# Refining a minibinder against alkyl hydroperoxide reductase

The starting design was a helical minibinder of 91 residues, modelled against alkyl hydroperoxide reductase from Piscirickettsiaceae. However reasonable they may look, all the structures and binding effects described here were computed, and none was measured.

Target sequence: MTHNWQQRIKQAWRNPWINNGVWILAAVIIYLVLRPYFQGDVVRDQAPDFQVYSLSGDPITLSELRGEAVLIHFWATWCPICTFSRDGVENIGRDYRVLSIATQSGSDAELLAYAQEHGMNPAWIINDQDGQLFRRYGAKAVPADFIINPHGDVQFVEVGVTSAWGLRMRLWWAQRFSKQTSPHPA

Starting binder sequence: MLDLVLDPEFIEVVESMSEEEFEEFMRPMAEAMSKEFSEEDREKIIKKFEREYREFKNEFPKLWQALSRAELAFYLLTMIELILLEFELNR

The two are predicted to dock like this:
């Protein structure tokens, strides 16, 4: 009787235990490659403050949002991949403070028309028309996401498309477990 | 995810936990991540996570004991993300 090794291999790949084993190995390999980052070279800087008006005319001051985790989401109207994060970021805004910063995306009037066309809330949109905020935060591409902890420090930065649940994980952590990394005079 | 598990504060917090505290910590994190889904799907996601978590602990006890809390957190967060992706692709 021939032994069916091909059937056993196919059955093993459908087994959740074996599938989890493959992902455990991948995670361990990634961890071992990235182990030098555990040396603690990561520096947390206070988020650059700003005082602006939303597209709807509401004043927004980042430093007044201390006490809650904040997502700062940089995007642009000319960025096709930014649409992939739009719905997820809007959904997060139901549970967390989200500041949507459109960089280099035209005048307030053009951006407002874009927001109305796409069902976006102008009260949460900041027009960074000349890109000054984008450069101050040090991002090089859109979309870019900055997680600001309740103490006003940048705790996480993600450049490129990031899953909504990945952003929620970081916001949840920042809200619950953040420490003030840089004491500042009162 | 790597930015979280490599964060010195995250490492300090999870390494200070007992095994029981660490196990109780992962469920609220999975719940927070699953808020993109309906309440019904969230319950299924959490049940699946708890089942696969228990299967991992029972099938790989030597690995469970050998990994640090941060390494376990990275694995378990990866498991949660894969479960969430499965539910996303099926809705």
């Amino acid at each position: 009787m021939t032994h069916n090794w091909q059937q056993r291999i196919k059955q093993a790949w459908r087994n959740p235990w074996i599938n989890n084993g493959v992902w455990i190995l991948a995670a361990v390999i990634i961890y071992l490659v990235l182990r030098p980052y555990f040396q603690g070279d990561v520096v947390r800087d206070q988020a650059p403050d700003f005082q602006v008006y939303s597209l709807s005319g509401d004043p927004i001051t980042l430093s007044e949002l201390r006490g809650e985790a904040v997502l700062i989401h940089f995007w642009a109207t000319w960025c096709p991949i930014c649409t992939f994060s739009r719905d997820g970021v809007e959904n997060i805004g139901r549970d967390y403070r989200v500041l949507s910063i459109a960089t280099q995306s035209g005048s307030d009037a053009e951006l407002l028309a874009y927001a109305q066309e796409h069902g976006m809330n102008p009260a949460w949109i900041i027009n960074d028309q000349d890109g000054q905020l984008f450069r101050r935060y040090g991002a090089k591409a859109v979309p870019a996401d900055f997680i600001i902890n309740p103490h006003g420090d940048v705790q996480f930065v993600e450049v490129g498309v990031t899953s909504a649940w990945g952003l929620r994980m970081r916001l949840w952590w920042a809200q619950r477990f953040s420490k003030q990394t840089s004491p500042h005079p009162a | 995810m790597l930015d979280l598990v490599l964060d010195p504060e995250f490492i300090e917090v999870v390494e200070s936990m007992s095994e029981e505290e660490f196990e109780e910590f992962m469920r609220p994190m999975a719940e927070a991540m699953s808020k993109e889904f309906s309440e019904e799907d969230r319950e299924k996601i959490i049940k699946k996570f708890e089942r696969e978590y228990r299967e991992f602990k029972n099938e790989f006890p030597k690995l469970w004991q050998a990994l640090s809390r941060a390494e376990l957190a990275f694995y378990l967060l990866t498991m949660i993300e894969l479960i969430l992706l499965e539910f996303e692709l099926n809705r």

The binder sat around a target helix that displayed W165, M169, W172 and W173, a broad hydrophobic surface flanked by R168 and R170. From the binder's first helix, L4 reached between this surface and the target's F156, on a neighboring strand. F10 and V13, on the second helix, rested against the target's W173.

The binder's third helix laid F25, P28, M29 and A32 over the target's W172, while binder residues M33, F37, L84 and E88 gathered around the target's W165. Salt bridges joined the binder's D3, E12 and E36 to the target's R170, K179 and R168, respectively.

Each variant was made from the baseline, meaning the best design up to that point, and was compared with it. All mutations were in the binder.

## Along the target helix and its neighboring strand

The first variant, V5→L + M33→F, was predicted to diminish binding greatly. V5, on the first helix, had made no lasting contact with the target, whereas M33, on the third, had lain against the target's W165 and M169. The variant could not be placed on the target with confidence, so its contacts were unknown. A rigid ring may have fitted poorly where a flexible methionine had been, but the two mutations were not tested separately. The starting design remained the baseline.

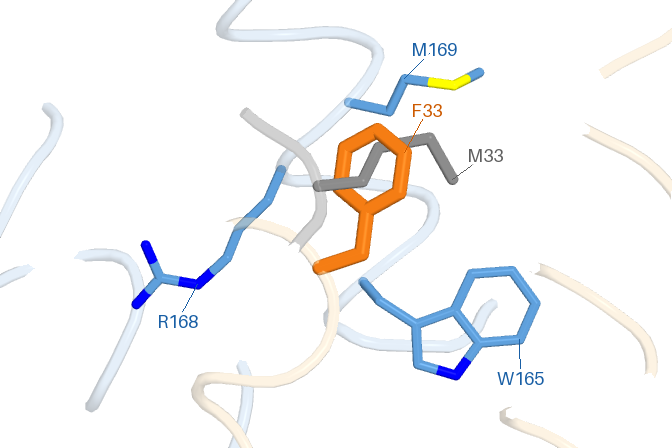
M33→F near the target's W165, R168 and M169, with the old side chain in gray, the new one in orange and target residues in blue. Throughout, dashed lines are the polar contacts of just the one model drawn; the text goes by what most predictions agree on, which may be fewer bonds.

With L4→F, computed binding went up. Leucine had touched the target's F156, M169 and W173, and phenylalanine kept those partners while also reaching R170. The larger, flat side chain probably filled this partly aromatic site more completely. The binder also shifted on the target, and its E9 lost contact with the target's S178 and K179, including a hydrogen bond to the K179 backbone. A design could therefore give up some contacts and still come out ahead. This variant became the baseline.

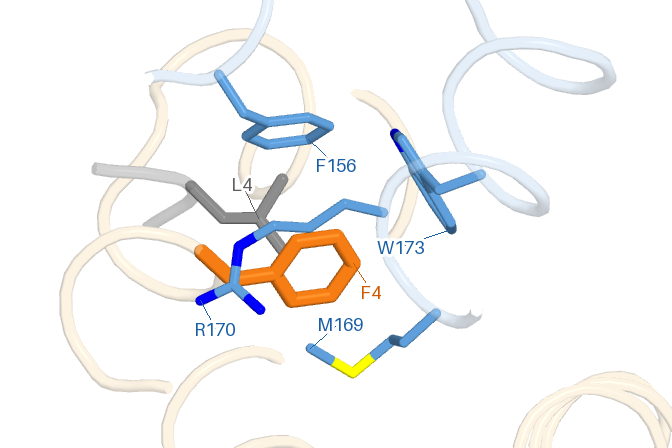
L4→F among the target's F156, M169, R170 and W173.

The predicted effect of V13→Q + M29→I was negative. On the second helix, glutamine still met the target's W173 and F177, as valine had, but it brought a polar amide to an aromatic surface. On the third helix, M29 had spanned the target's M169, W172 and W173 in the baseline, while the shorter, branched isoleucine reached only W172. Either change could have been responsible, and renewed contact between the binder's E9 and the target's K179 did not compensate. Neither mutation was kept.

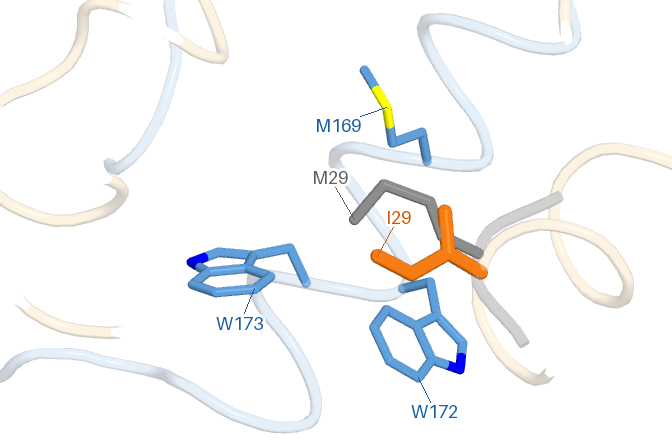
M29→I beside the target's M169, W172 and W173.

The modelled interface deteriorated with F4→Y. Tyrosine stayed against the target's F156, M169 and R170 but no longer met W173. Elsewhere, the binder's M1 parted from the target's M169, and its M29 from W173. Tyrosine differs from phenylalanine only by a hydroxyl, which needs both room and a hydrogen-bond partner, so accommodating that group may have disturbed the surrounding fit. F4 stayed in the baseline.

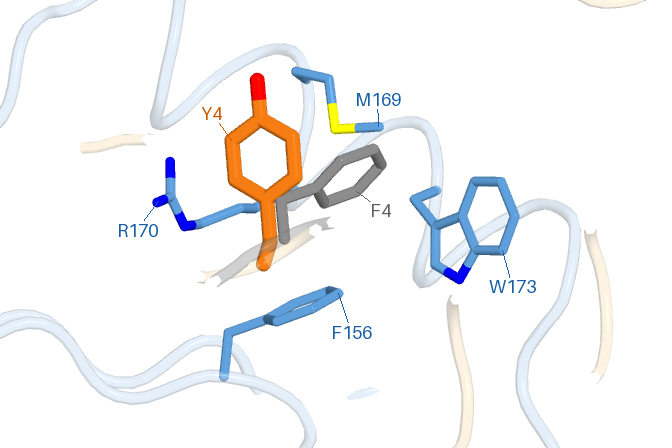
F4→Y with target residues F156, M169, R170 and W173.

## The rim of the interface and beyond

Computed binding went down sharply for D3→L + A32→V. In the baseline, D3 on the first helix had formed a hydrogen bond with the target's Y31, although it also sat near the negatively charged E158 of the target. Leucine removed that pairing of like charges, but it lost the hydrogen bond and only grazed E158.

On the third helix, valine touched the target's W172 just as A32 had. The binder's E36 gained packing against the target's N91, while its M29 lost the target's W173. The missing hydrogen bond and the extra bulk at position 32 were both plausible causes, and the pair was discarded.

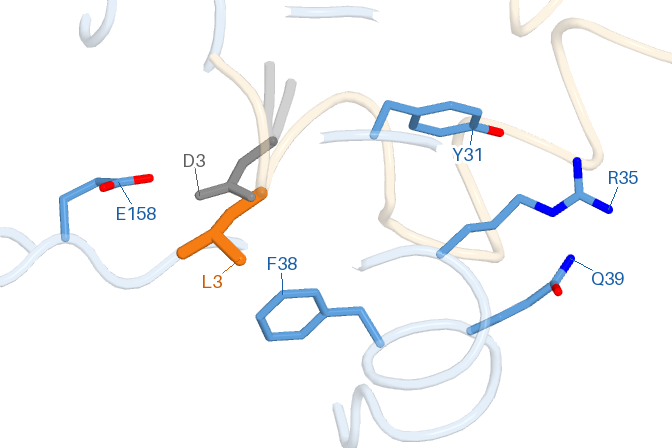
D3→L near the target's Y31, R35, F38, Q39 and E158.

L82→K was predicted to boost binding. Position 82 lay on the binder's sixth helix, and neither leucine nor lysine made a persistent contact with the target there, so the contacts did not explain the gain. A charged side chain may simply have suited that part of the binder better than a hydrophobic one. K82 joined F4 in the baseline.

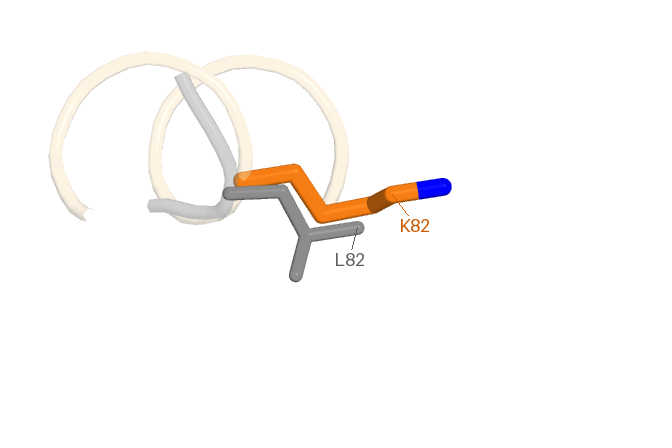
L82→K on the binder, with no target residue near enough to be shown.

## The site between target residues F156 and W173

For F4→K, the predicted effect was strongly negative. Lysine retained contact with the target's F156 and R170 but gave up M169 and W173. The losses spread, as the binder's M29 left the target's W173 and its L77 left M169. A slender chain probably could not replace the ring's broad surface, and a positive charge was likely unwelcome among hydrophobic residues and beside an arginine. The baseline was unchanged.

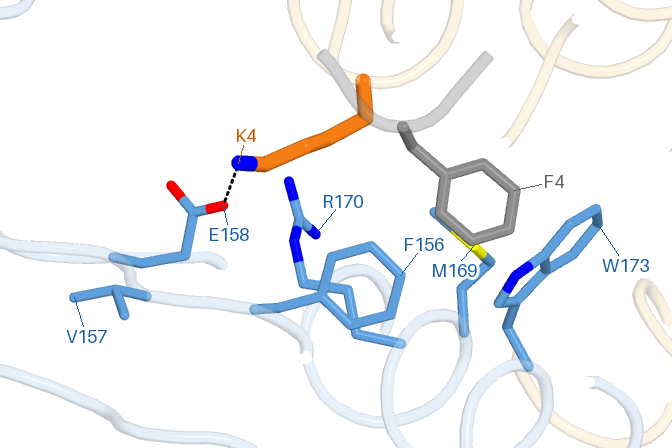
F4→K among the target's F156, V157, E158, M169, R170 and W173.

With F4→N + E81→Q, the modelled interface deteriorated severely. F4 had been nestled among the target's F156, M169, R170 and W173, while E81, on the sixth helix, had only brushed the target's W165. No reliable arrangement of the complex emerged for the variant. Replacing a large ring with a small polar amide seemed the likelier cause, although the share of each mutation was unknown. Both were dropped.

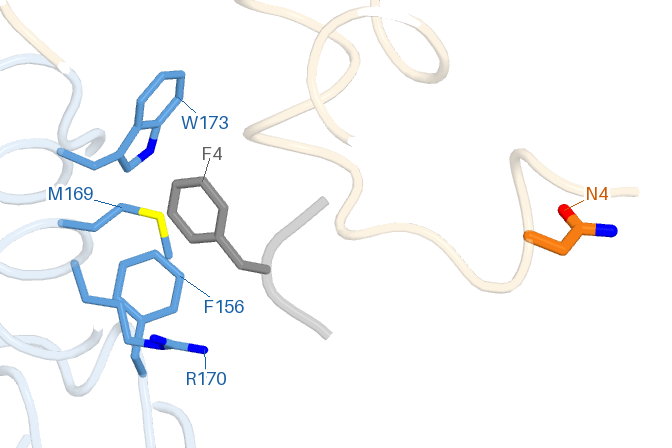
F4→N, with the variant overlaid on the earlier design's pose, near the target's F156, M169, R170 and W173.

F4→L + E81→V was predicted to diminish binding by a wide margin. Back at position 4, leucine touched the target's F156, M169 and W173 but not R170. Valine at position 81 settled against the target's W165, as did the binder's M1 and E36, while its E88 lost that contact. The binder's E9 also lost a hydrogen bond to the target's Q155, and its M29 lost W173.

The earlier single mutation had already favored phenylalanine over leucine, so the reversal probably contributed, but the effect of valine could not be separated out. The added contacts around the target's W165 did not rescue the variant, and it was set aside.

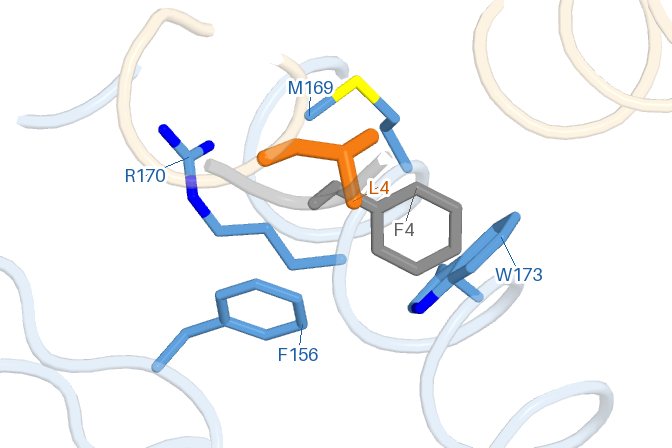
F4→L beside the target's F156, M169, R170 and W173.

## Around the tryptophans of the target helix

Computed binding fell steeply with L84→W. Leucine, on the sixth helix, had rested against the target's W165, and with tryptophan in its place the binder had no dependable position on the target. Aromatic rings can pack well together, but only when there is space for them, and this one may have been too large. L84 was retained.

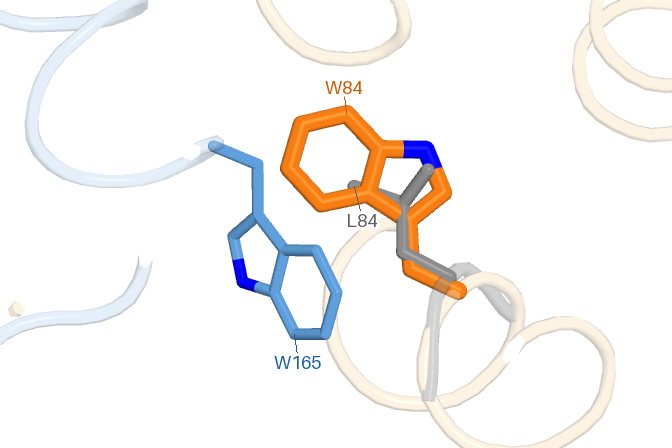
L84→W, with the variant superimposed on the earlier design's pose, next to the target's W165.

A32→Y had a large negative predicted effect. The alanine's methyl group had lain directly against the target's W172, and the tyrosine variant yielded no trustworthy model of the complex. A small residue here probably allowed the third helix to approach the target closely. That reading also fitted the earlier variant containing valine at this position, although a second mutation had clouded that case. The baseline kept A32.

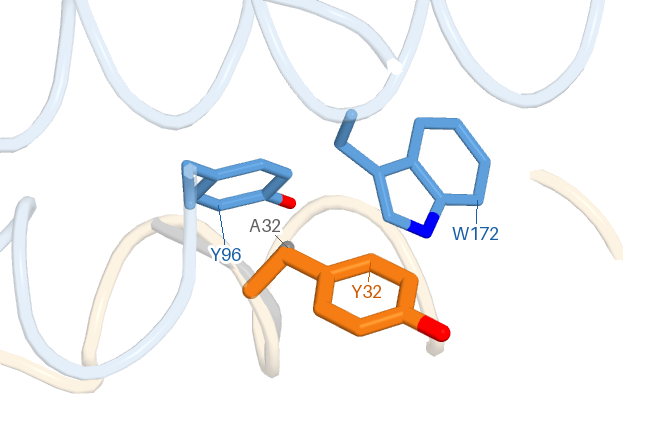
A32→Y, with the variant placed on the earlier design's pose, near the target's Y96 and W172.

F4→Y was tried again, now on the baseline carrying K82, and computed binding went far down. As before, tyrosine held on to the target's F156, M169 and R170 but lost W173, and the binder's M1 and M29 lost M169 and W173, respectively. This time the binder's P28 also left the target's W172.

New contacts appeared between the binder's D7 and the target's F156, and from the binder's E55 and F60 to the target's W17, suggesting that the two proteins sat somewhat differently. The size of the penalty differed between the two backgrounds, but its direction was the same, and F4 stayed.

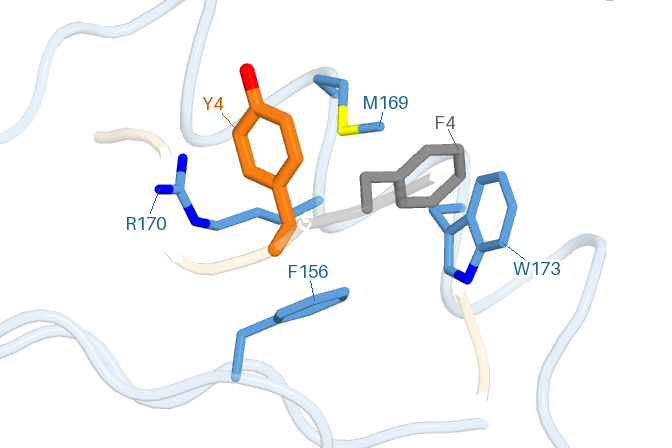
F4→Y amid the target's F156, M169, R170 and W173.

The modelled interface deteriorated greatly with M33→L + F37→V. M33 had bridged the target's W165 and M169, and F37, in the loop after the third helix, had also leaned on W165. The variant's placement was too uncertain for contacts to be assigned. Both replacements were hydrophobic but shorter and branched, which suggested that reach and shape mattered at one or both positions. Neither was carried forward.

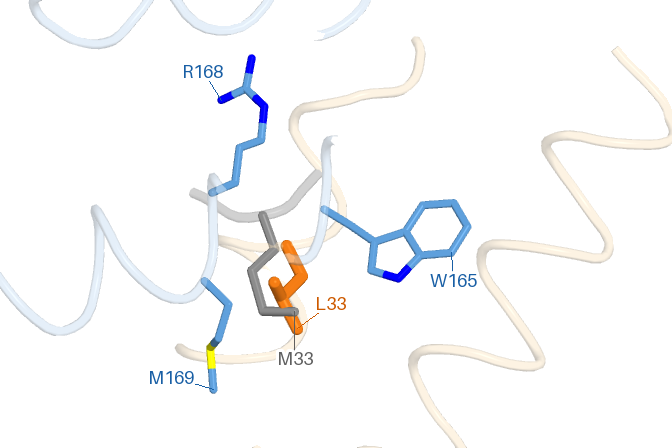
M33→L alongside the target's W165, R168 and M169.

## The two ends of the target helix

The predicted effect of E9→Y + E36→Q was positive. In the baseline, E9 on the second helix had hydrogen-bonded to the target's Q155 and touched K179. Tyrosine instead lay along the target's loop at F177, S178 and K179, forming a hydrogen bond to the backbone of S178. Its combination of a ring and a polar group plausibly suited a loop offering both an aromatic neighbor and accessible backbone.

At the other end, E36 in a binder loop had touched the target's A164 and R168, with a salt bridge to R168 and a hydrogen bond to the target's N91. Glutamine kept only the A164 contact. Meanwhile, the binder's L85 gained the target's W165, and its F25 lost F177. Although the contacts pointed toward tyrosine, neither mutation was tested alone, so the gain belonged to the pair. Both entered the baseline.

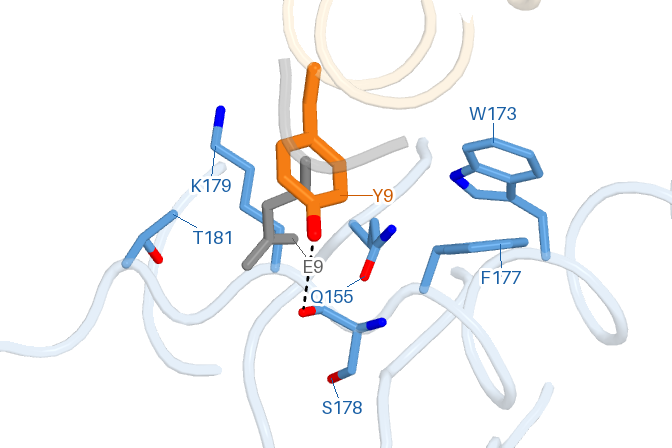
E9→Y near the target's Q155, W173, F177, S178, K179 and T181.

L85→M left computed binding essentially unchanged. From the sixth helix, both leucine and methionine rested against the target's W165, and these similarly sized hydrophobic side chains appeared to serve about equally well. The baseline kept L85.

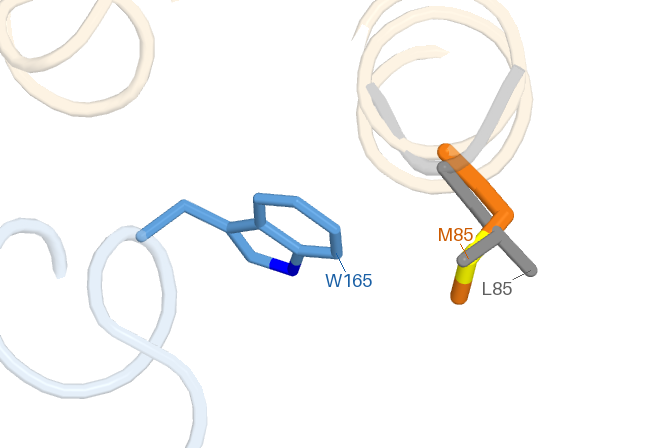
L85→M next to the target's W165.

## The interface as a whole

The best design carried L4→F + E9→Y + E36→Q + L82→K. Its predicted binding was far better than that of the starting design, and its interface was modelled with confidence.

Final binder sequence: MLDFVLDPYFIEVVESMSEEEFEEFMRPMAEAMSKQFSEEDREKIIKKFEREYREFKNEFPKLWQALSRAELAFYLLTMIEKILLEFELNR

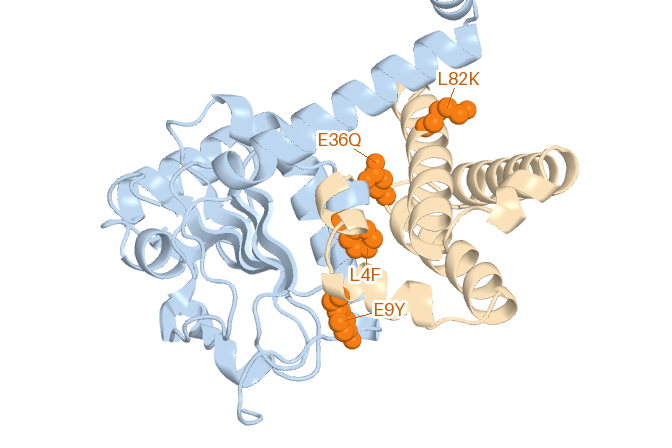
The whole final complex, with the target in pale blue, the binder in pale orange and the side chains that differ from the start as orange spheres.

The predictions favored a close hydrophobic fit around the target's W165, M169, W172 and W173. The clearest preference was at binder position 4, where phenylalanine outperformed leucine, tyrosine and lysine. Alanine appeared to suit position 32, and a medium-sized hydrophobic residue suited positions 84 and 85. Away from the contacts, lysine was preferred to leucine at position 82.

Paired mutations gave more tentative support for keeping the binder's D3, V13, M29, M33 and F37. They also favored tyrosine at position 9 together with glutamine at position 36, even at the cost of a salt bridge.

The predictions argued against polarity or charge at binder position 4, large rings at positions 32 and 84 and, less certainly, shorter branched replacements at positions 29, 33 and 37. Overall, they favored nonpolar side chains sized to fit the target's tryptophan-rich helix, with polar groups mostly around the edges.